# A nanobody against a Flavobacteriaceae BACON domain-containing protein

The nanobody covers a surface made of strands and neighbouring loops on a BACON domain-containing protein from Flavobacteriaceae. The patch is rich in acidic side chains, with aromatic and aliphatic ones among them. The starting binder meets it with CDR2, CDR3 and the framework just after CDR2. Plausible as they may be, all structures and binding effects here are computed, not measured.

Target sequence: MKKAHLILLIFTAILFSCSSEKVGDWDDNIELTQKEFQFTSSENSVIIKTNKEGWWINNVSLDGEMDYEETENSDGEFLIVVDEFTVEKISSKEIYVEMKSNPTNSDRVLKIGLQNGNYFDGVSITQSAK

Starting nanobody: QVQLVESGGGLVQTGGSLRLSCAASGRTFSIKAMGWFRQAPGKEREFVSSISWSRGAKFYANSVKGRFTISRDNAKNTVYLQMNSLKAEDTAVYYCAAKDSYGIVSRRRESYDYWGQGTQVTVSS

Co-folded model of the target and the binder:
């Protein structure tokens, strides 16, 4: 009678290579519902919406010319007015934007940066040339 | 250095108006923004409004938007605060501030490099 040999079975569990998503890979804690907007050359407005709270506006620029920049949480209140536009945080989840008519022969692009902790996002509003 | 001198404070009834002025002198060529802060008794100094020097971008605290208007006269190195529909809670010492450091407009008092001595605004209840 042949004797049975004990065979060691190595079960290789498929390790999910759960790459840690910690460093530099943050979950979207803003959830902008729309990130790009197109305006005609006329006066226009929009309400920009998020699904999450706790973010702040960390910059506002028109064609790369910065009108506002903040490197730290500025909590809650935000209203900026220039001749070309108004940007107002009107609730924990809503930004009101109004742009005056574009009198120039070039498109102009308003950018609004949002931040929540280490997560960054933003919107672009392109207003067509006259 | 930059010196800031406020004027236009005083006593006014609820619903009234005042106009504050702040004139900057000295090395004013480097000013990037000017603004107003206020301090009520027992409270921290709080942001009211600011204006950028280049584009005239205006920034307002929620508590004053729709009632206060900031403006500037670059030729005179002067900023103004028109205060309408004044309320008892607007009673404070109002400070002019100027910023010549990095950044543009800021509502944090730590970002401002120069301060006036303040002007008292008292709104009678």
């Amino acid at each position: 009678m042949k004797k049975a040999h004990l065979i060691l079975l190595i079960f290789t569990a498929i390790l999910f290579s759960c790459s840690s998503e910690k460093v530099g890979d943050w979950d979207d804690n803003i959830e902008l519902t729309q990130k790009e907007f197109q305006f005609t050359s006329s006066e226009n407005s929009v309400i920009i919406k998020t699904n999450k709270e706790g973010w702040w506006i960390n910059n506002v620029s028109l064609d790369g010319e910065m009108d506002y920049e903040e490197t730290e949480n500025s909590d809650g209140e935000f209203l900026i007015v220039v001749d070309e536009f108004t940007v107002e945080k009107i609730s924990s989840k809503e930004i009101y934007v109004e742009m005056k008519s574009n009198p120039t022969n070039s498109d102009r692009v308003l950018k609004i940066g949002l931040q929540n902790g280490n997560y960054f996002d933003g919107v672009s509003i392109t207003q067509s040339a006259k | 250095q930059v010196q800031l001198v406020e004027s236009g404070g005083g006593l006014v009834q609820t619903g009234g108006s005042l106009r504050l002025s702040c004139a900057a002198s000295g090395r004013t060529f480097s000013i990037k923004a000017m603004g107003w802060f206020r301090q009520a008794p027992g409270k921290e100094r709080e942001f009211v409004s600011s204006i950028s020097w280049s584009r005239g971008a205006k920034f307002y605290a929620n508590s004053v938007k729709g009632r206060f208007t900031i403006s500037r006269d670059n030729a005179k190195n002067t900023v103004y605060l028109q205060m309408n529909s004044l309320k008892a809670e607007d009673t404070a010492v109002y400070y002019c501030a100027a910023k010549d450091s990095y950044g543009i407009v800021s509502r944090r008092r730590e970002s401002y490099d120069y301060w006036g001595q303040g002007t008292q605004v008292t709104v009678s209840s």

Residues are numbered sequentially along each chain, not by an antibody scheme. Each mutant is made from, and compared with, the best design so far.

## CDR2 at the acidic cluster

With binder arginine 55 changed to lysine, binding is likely looser than in the starting design. Arg55 lies against the target's Glu65 and Asp67 and forms salt bridges with both and with Glu84, whereas the mutant has no reliable pose. Lysine keeps the charge, so the difference may lie in arginine's longer reach and broad guanidinium group, which can engage several carboxylates at once.

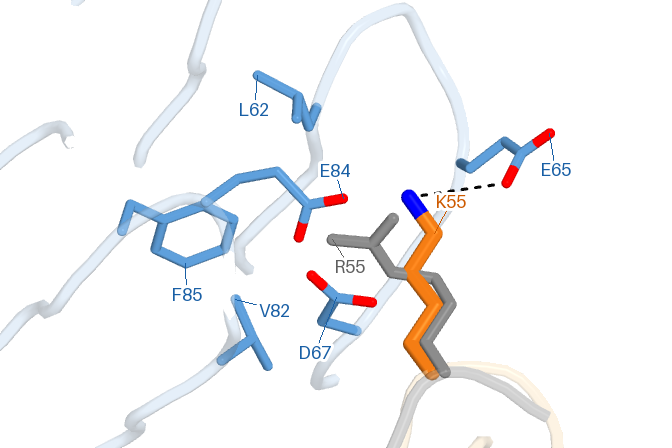
Arginine 55 to lysine near target Glu65, Asp67 and Glu84, with the old side chain gray, the new one orange and target residues blue. These views use one predicted model apiece and draw its polar contacts as dashes; some don't hold up in repeat predictions, and the text doesn't count them.

## CDR3 along the strand from Met66 to Glu70

Changing binder serine 106 to arginine is predicted to loosen the grip on the target. Ser106 hydrogen-bonds to the target's Glu70. Arginine might seem a natural partner for that acid, but the mutant cannot be placed with confidence, perhaps because the site suits a small side chain.

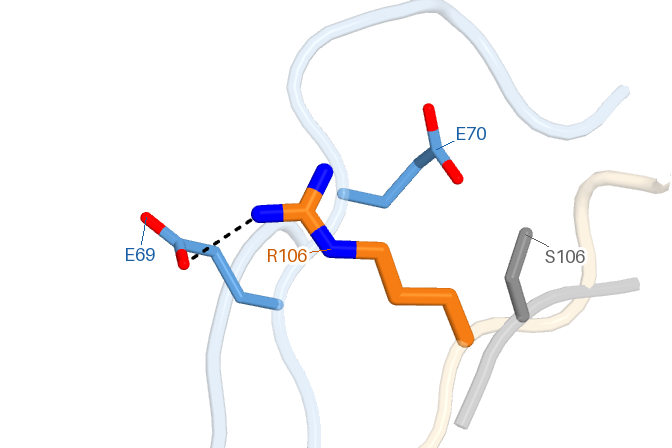
Serine 106 to arginine beside target Glu69 and Glu70.

Computed affinity after mutating serine 106 to threonine turns out lower. Threonine retains a hydroxyl that could reach the target's Glu70, yet its binding mode is uncertain. Even an added methyl group may crowd the site or turn the hydroxyl away.

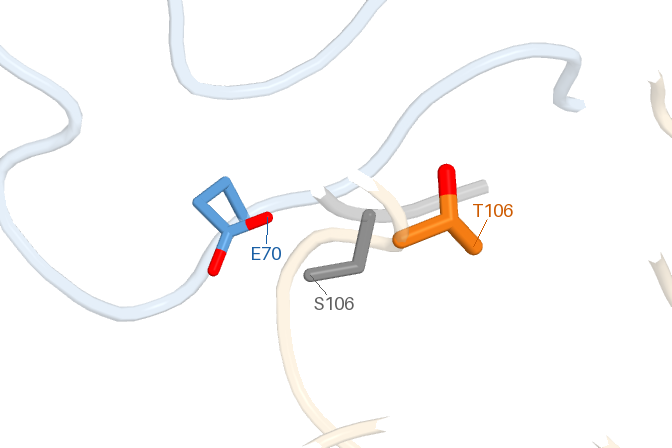
Serine 106 to threonine near target Glu70, with the mutant laid onto the earlier design's pose.

For serine 106 to tyrosine, the predicted effect on binding is negative. The hydroxyl now sits at the end of a large ring, and no dependable pose replaces the one bonded to the target's Glu70. All of these substitutes are larger than serine, which suggests limited room, so Ser106 stays.

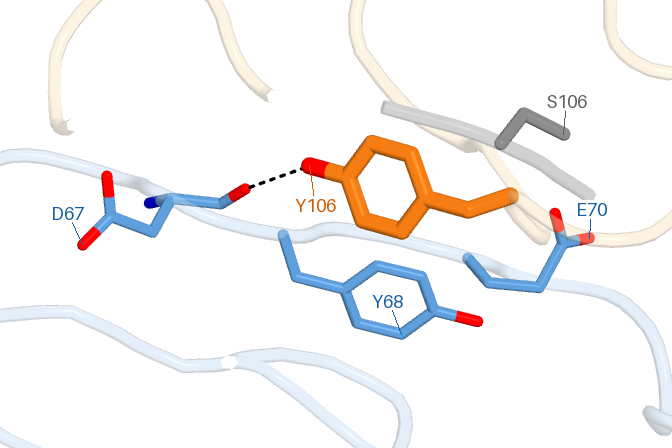
Serine 106 to tyrosine beside target Asp67, Tyr68 and Glu70.

Mutating binder isoleucine 104 to arginine shifts modelled binding unfavorably. Ile104 rests against the target's Met66 and Asp67, while the arginine mutant finds no convincing placement. Despite the acids nearby, compact nonpolar packing appears more useful here than another charge.

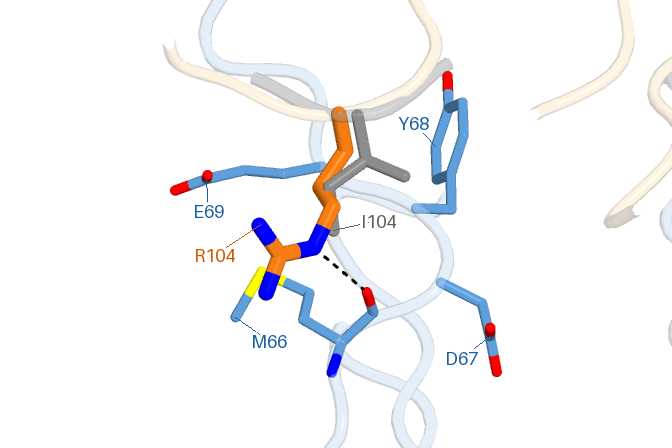
Isoleucine 104 to arginine along target Met66, Asp67, Tyr68 and Glu69.

## The backbone pairing in CDR2

Changing binder lysine 58 to threonine probably leaves the nanobody binding less tightly. Lys58 makes a backbone-to-backbone hydrogen bond with the target's Val81, and the mutant's pose is unresolved. Threonine could in principle make the same bond, so the contacts do not explain the result.

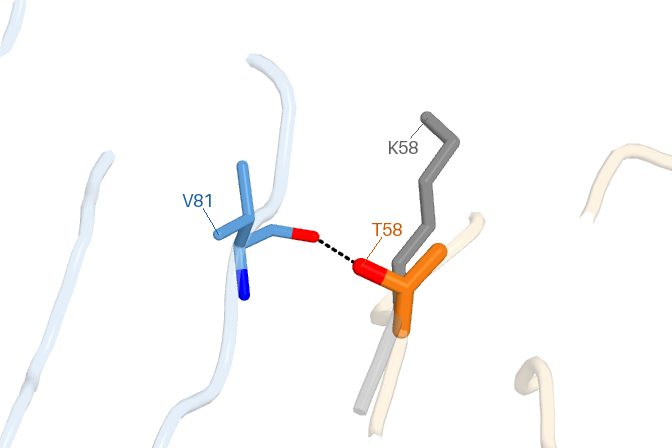
Lysine 58 to threonine near target Val81.

## The margins of CDR3

With binder valine 105 changed to isoleucine, binding is likely looser. Val105 only grazes the target's Asp67, Tyr68 and Glu69, and the mutant yields no trustworthy pose. The extra carbon may disturb the loop, though such faint contacts offer little evidence. The starting design remains the best so far.

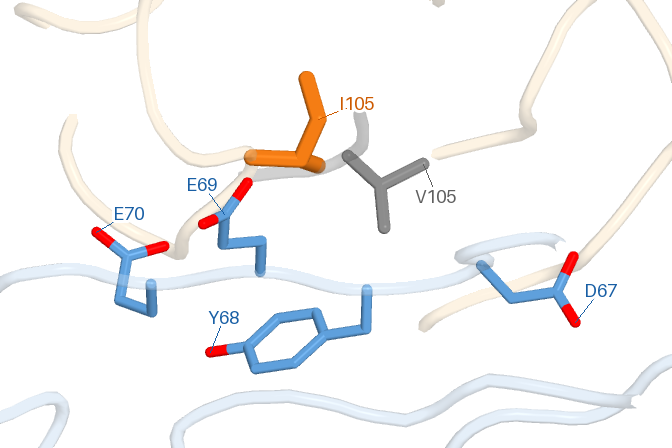
Valine 105 to isoleucine along target Asp67 to Glu70, with the mutant laid onto the earlier design's pose.

Mutating binder tyrosine 102 to histidine is predicted to improve the grip on the target. Neither residue keeps a consistent contact with it. Elsewhere, the binder's framework Asn62 gains a hydrogen bond to the backbone of target Glu77. Any benefit is presumably indirect, perhaps through the shape of CDR3. His102 is carried forward.

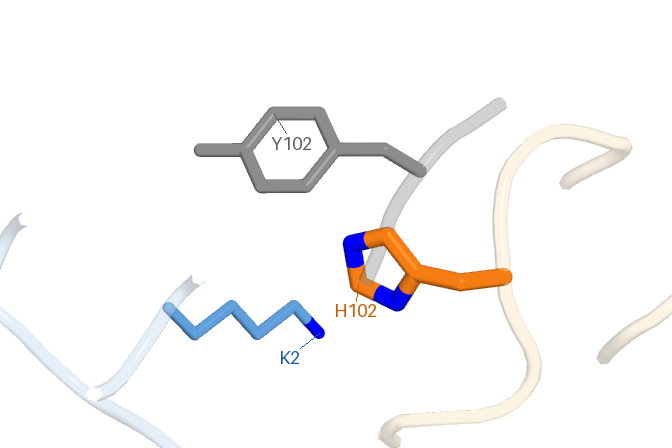
Tyrosine 102 to histidine with target Lys2, the old binder laid onto the new pose.

## The nonpolar patch and neighbouring acids

Computed affinity after changing binder phenylalanine 59 to leucine turns out much higher. In the best design so far, this CDR2 phenylalanine sits against the target's Tyr68, Phe78 and Leu79; leucine keeps Tyr68 and Phe78. The binder's Ile104 gains packing on target Asp67, while its Asn62 loses the new hydrogen bond and its Lys65 loses a salt bridge, both involving target Glu77.

A smaller, more flexible hydrophobic side chain may let the surfaces settle together better, although the contacts alone do not account for so large a gain. Leu59 joins His102 in the best design so far.

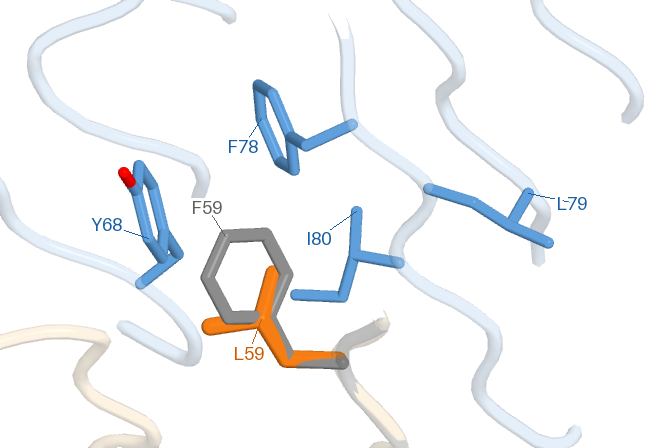
Phenylalanine 59 to leucine among target Tyr68, Phe78, Leu79 and Ile80.

For binder arginine 55 to methionine, the predicted effect on binding is strongly negative. Arg55 at this stage touches the target's Asp67 and Val82 and forms salt bridges with Asp67 and Glu84. Methionine offers a long, flexible chain without the charge, and the mutant has no reliable pose. Packing alone seems unable to replace those bridges.

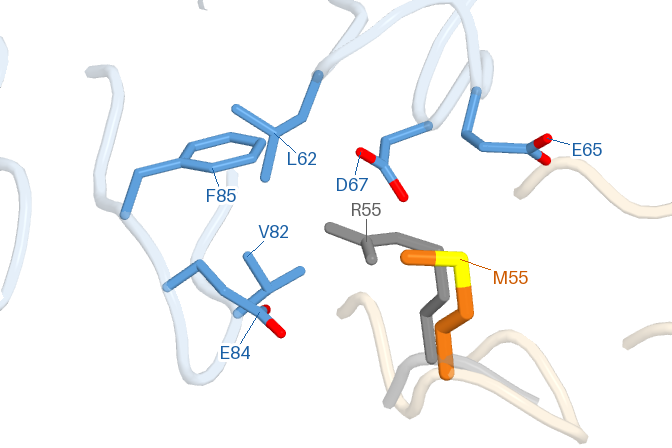
Arginine 55 to methionine near target Glu65, Asp67, Val82 and Glu84.

Mutating binder arginine 107 to tyrosine shifts modelled binding strongly in the nanobody's favor. In the best design so far, this CDR3 arginine simply lies against the target's Tyr68, with no salt bridge. Tyrosine packs against both Tyr68 and Phe78 and hydrogen-bonds to the backbone of target Leu79. A ring tipped with a hydroxyl plausibly suits this aromatic patch and its available backbone.

The surrounding contacts rearrange too. Binder Leu59 trades target Phe78 for Ile80, binder Tyr60 gains packing on Val81, and the backbone of binder Asn62 bonds to Glu77. Binder Arg55 loses its contact with target Val82, and binder Val105 loses a backbone hydrogen bond with Asp67. Tyr107 is kept alongside Leu59 and His102.

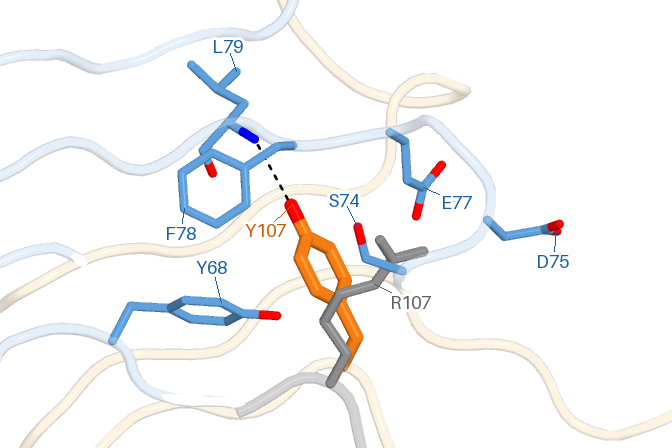
Arginine 107 to tyrosine near target Tyr68, Glu77, Phe78 and Leu79.

Changing binder arginine 55 to tryptophan probably leaves the nanobody binding far less tightly. Arg55 now rests on the target's Glu65 and Asp67 and still forms salt bridges with Asp67 and Glu84. The bulky, neutral indole cannot supply those bridges, and the mutant's placement is uncertain. Taken with lysine and methionine, this suggests that both arginine's charge and its shape matter.

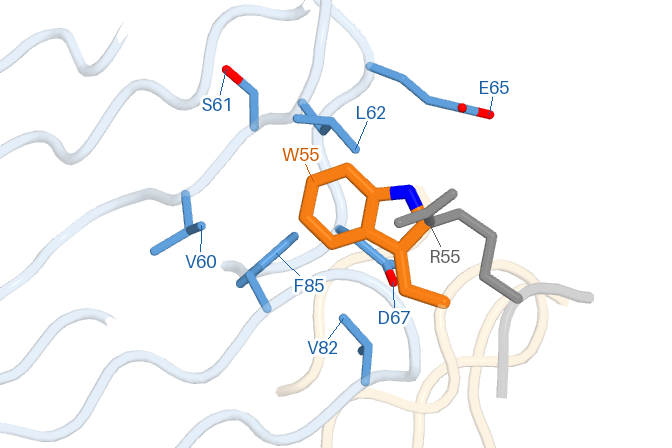
Arginine 55 to tryptophan near target Leu62, Glu65, Asp67 and Val82.

## CDR2 over Tyr68 and Ile80

With binder leucine 59 changed to valine, binding is likely looser. Leucine spans the target's Tyr68 and Ile80, but the shorter valine reaches only Ile80. Binder Tyr60 also loses its packing on target Val81, and binder Lys65 its packing on Glu88. Smaller is not always better here: leucine seems to fill the space without phenylalanine's bulk.

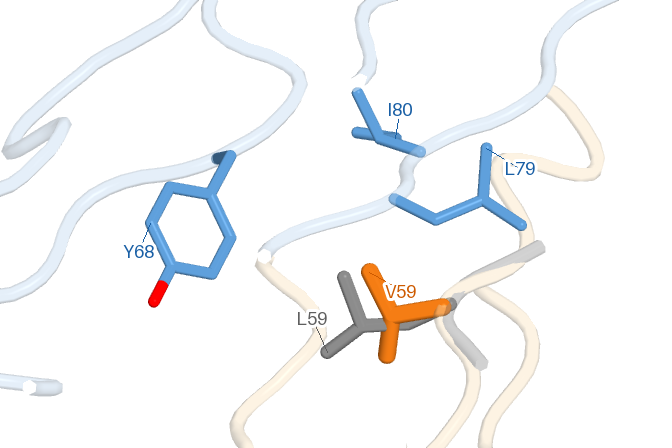
Leucine 59 to valine beside target Tyr68, Leu79 and Ile80.

Mutating binder alanine 57 to isoleucine is predicted to loosen the grip greatly. Ala57 sits against the target's Asp67, and the mutant cannot be confidently positioned. A large branched side chain may not fit so close to the target, next to the binder's backbone pairing at Lys58.

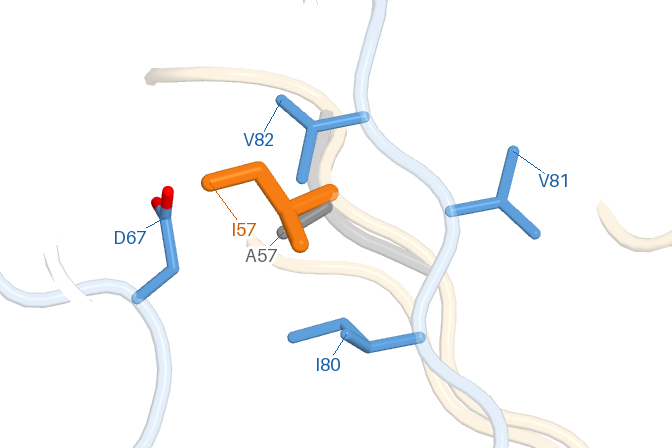
Alanine 57 to isoleucine near target Asp67, Ile80, Val81 and Val82, with the mutant laid onto the earlier design's pose.

Computed affinity after changing binder leucine 59 to arginine turns out much lower. Leucine's packing on the target's Tyr68 and Ile80 gives way to an uncertain binding mode. Placing a long, charged side chain among these largely nonpolar neighbours is probably costly, so Leu59 stays.

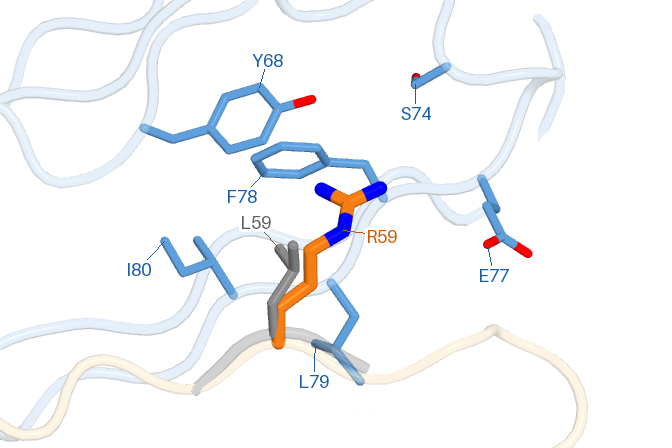
Leucine 59 to arginine among target Tyr68, Phe78 and Ile80, with the mutant laid onto the earlier design's pose.

## CDR3 at Glu70 and Glu72

For binder arginine 108 to lysine, the predicted effect on binding is roughly neutral. Arginine lies against the target's Glu70 and forms a salt bridge with Glu72. Lysine keeps both interactions and adds a bridge to Glu70, with no clear benefit. Either positive side chain appears to serve here, and Arg108 is retained.

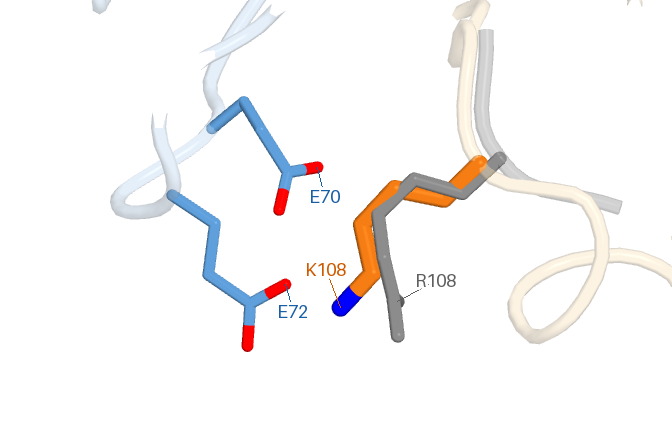
Arginine 108 to lysine beside target Glu70 and Glu72.

## What the target favors

The best design overall combines phenylalanine 59 to leucine, tyrosine 102 to histidine and arginine 107 to tyrosine. It is predicted to bind far better than the starting nanobody, with a confidently modelled interface.

Final nanobody: QVQLVESGGGLVQTGGSLRLSCAASGRTFSIKAMGWFRQAPGKEREFVSSISWSRGAKLYANSVKGRFTISRDNAKNTVYLQMNSLKAEDTAVYYCAAKDSHGIVSYRRESYDYWGQGTQVTVSS

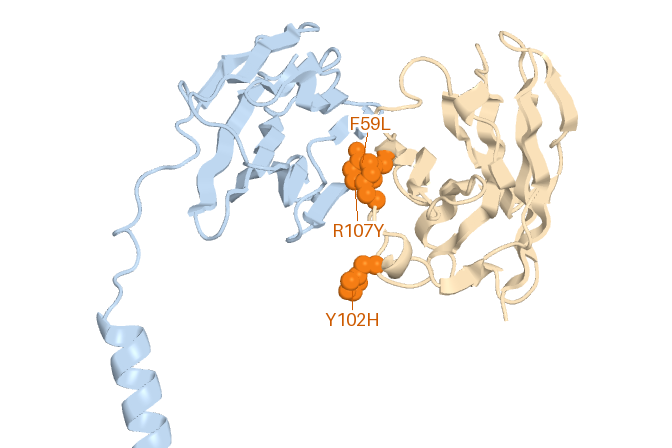
The whole final complex, with the target pale blue, the binder pale orange and side chains that differ from the start as orange spheres.

The predictions favor a closely fitted nonpolar contact flanked by positive charges. At binder position 59, that means leucine against the target's Tyr68 and Ile80. At 107, it means tyrosine against Tyr68 and Phe78, bonded to the Leu79 backbone. The target's Asp67 and Glu84 call for arginine at binder position 55, while Glu70 and Glu72 accept arginine or lysine at 108.

Around these, the models keep binder Lys58 and Tyr60 paired with the backbone of target Val81 and Leu79, and binder Ile104 along target Met66 to Tyr68. The binder's Asn62 and Lys65 meet target Glu77 and Glu88, though neither is tested by mutation. Histidine is preferred to tyrosine at binder position 102, for reasons that remain unclear.

The predictions discourage enlarging binder Ala57, Val105 or Ser106, shortening Leu59 to valine, putting threonine at 58, or replacing Arg55. They also discourage adding positive charge merely because the target is acidic: arginine fares worse than the retained residue at binder positions 59, 104, 106 and 107.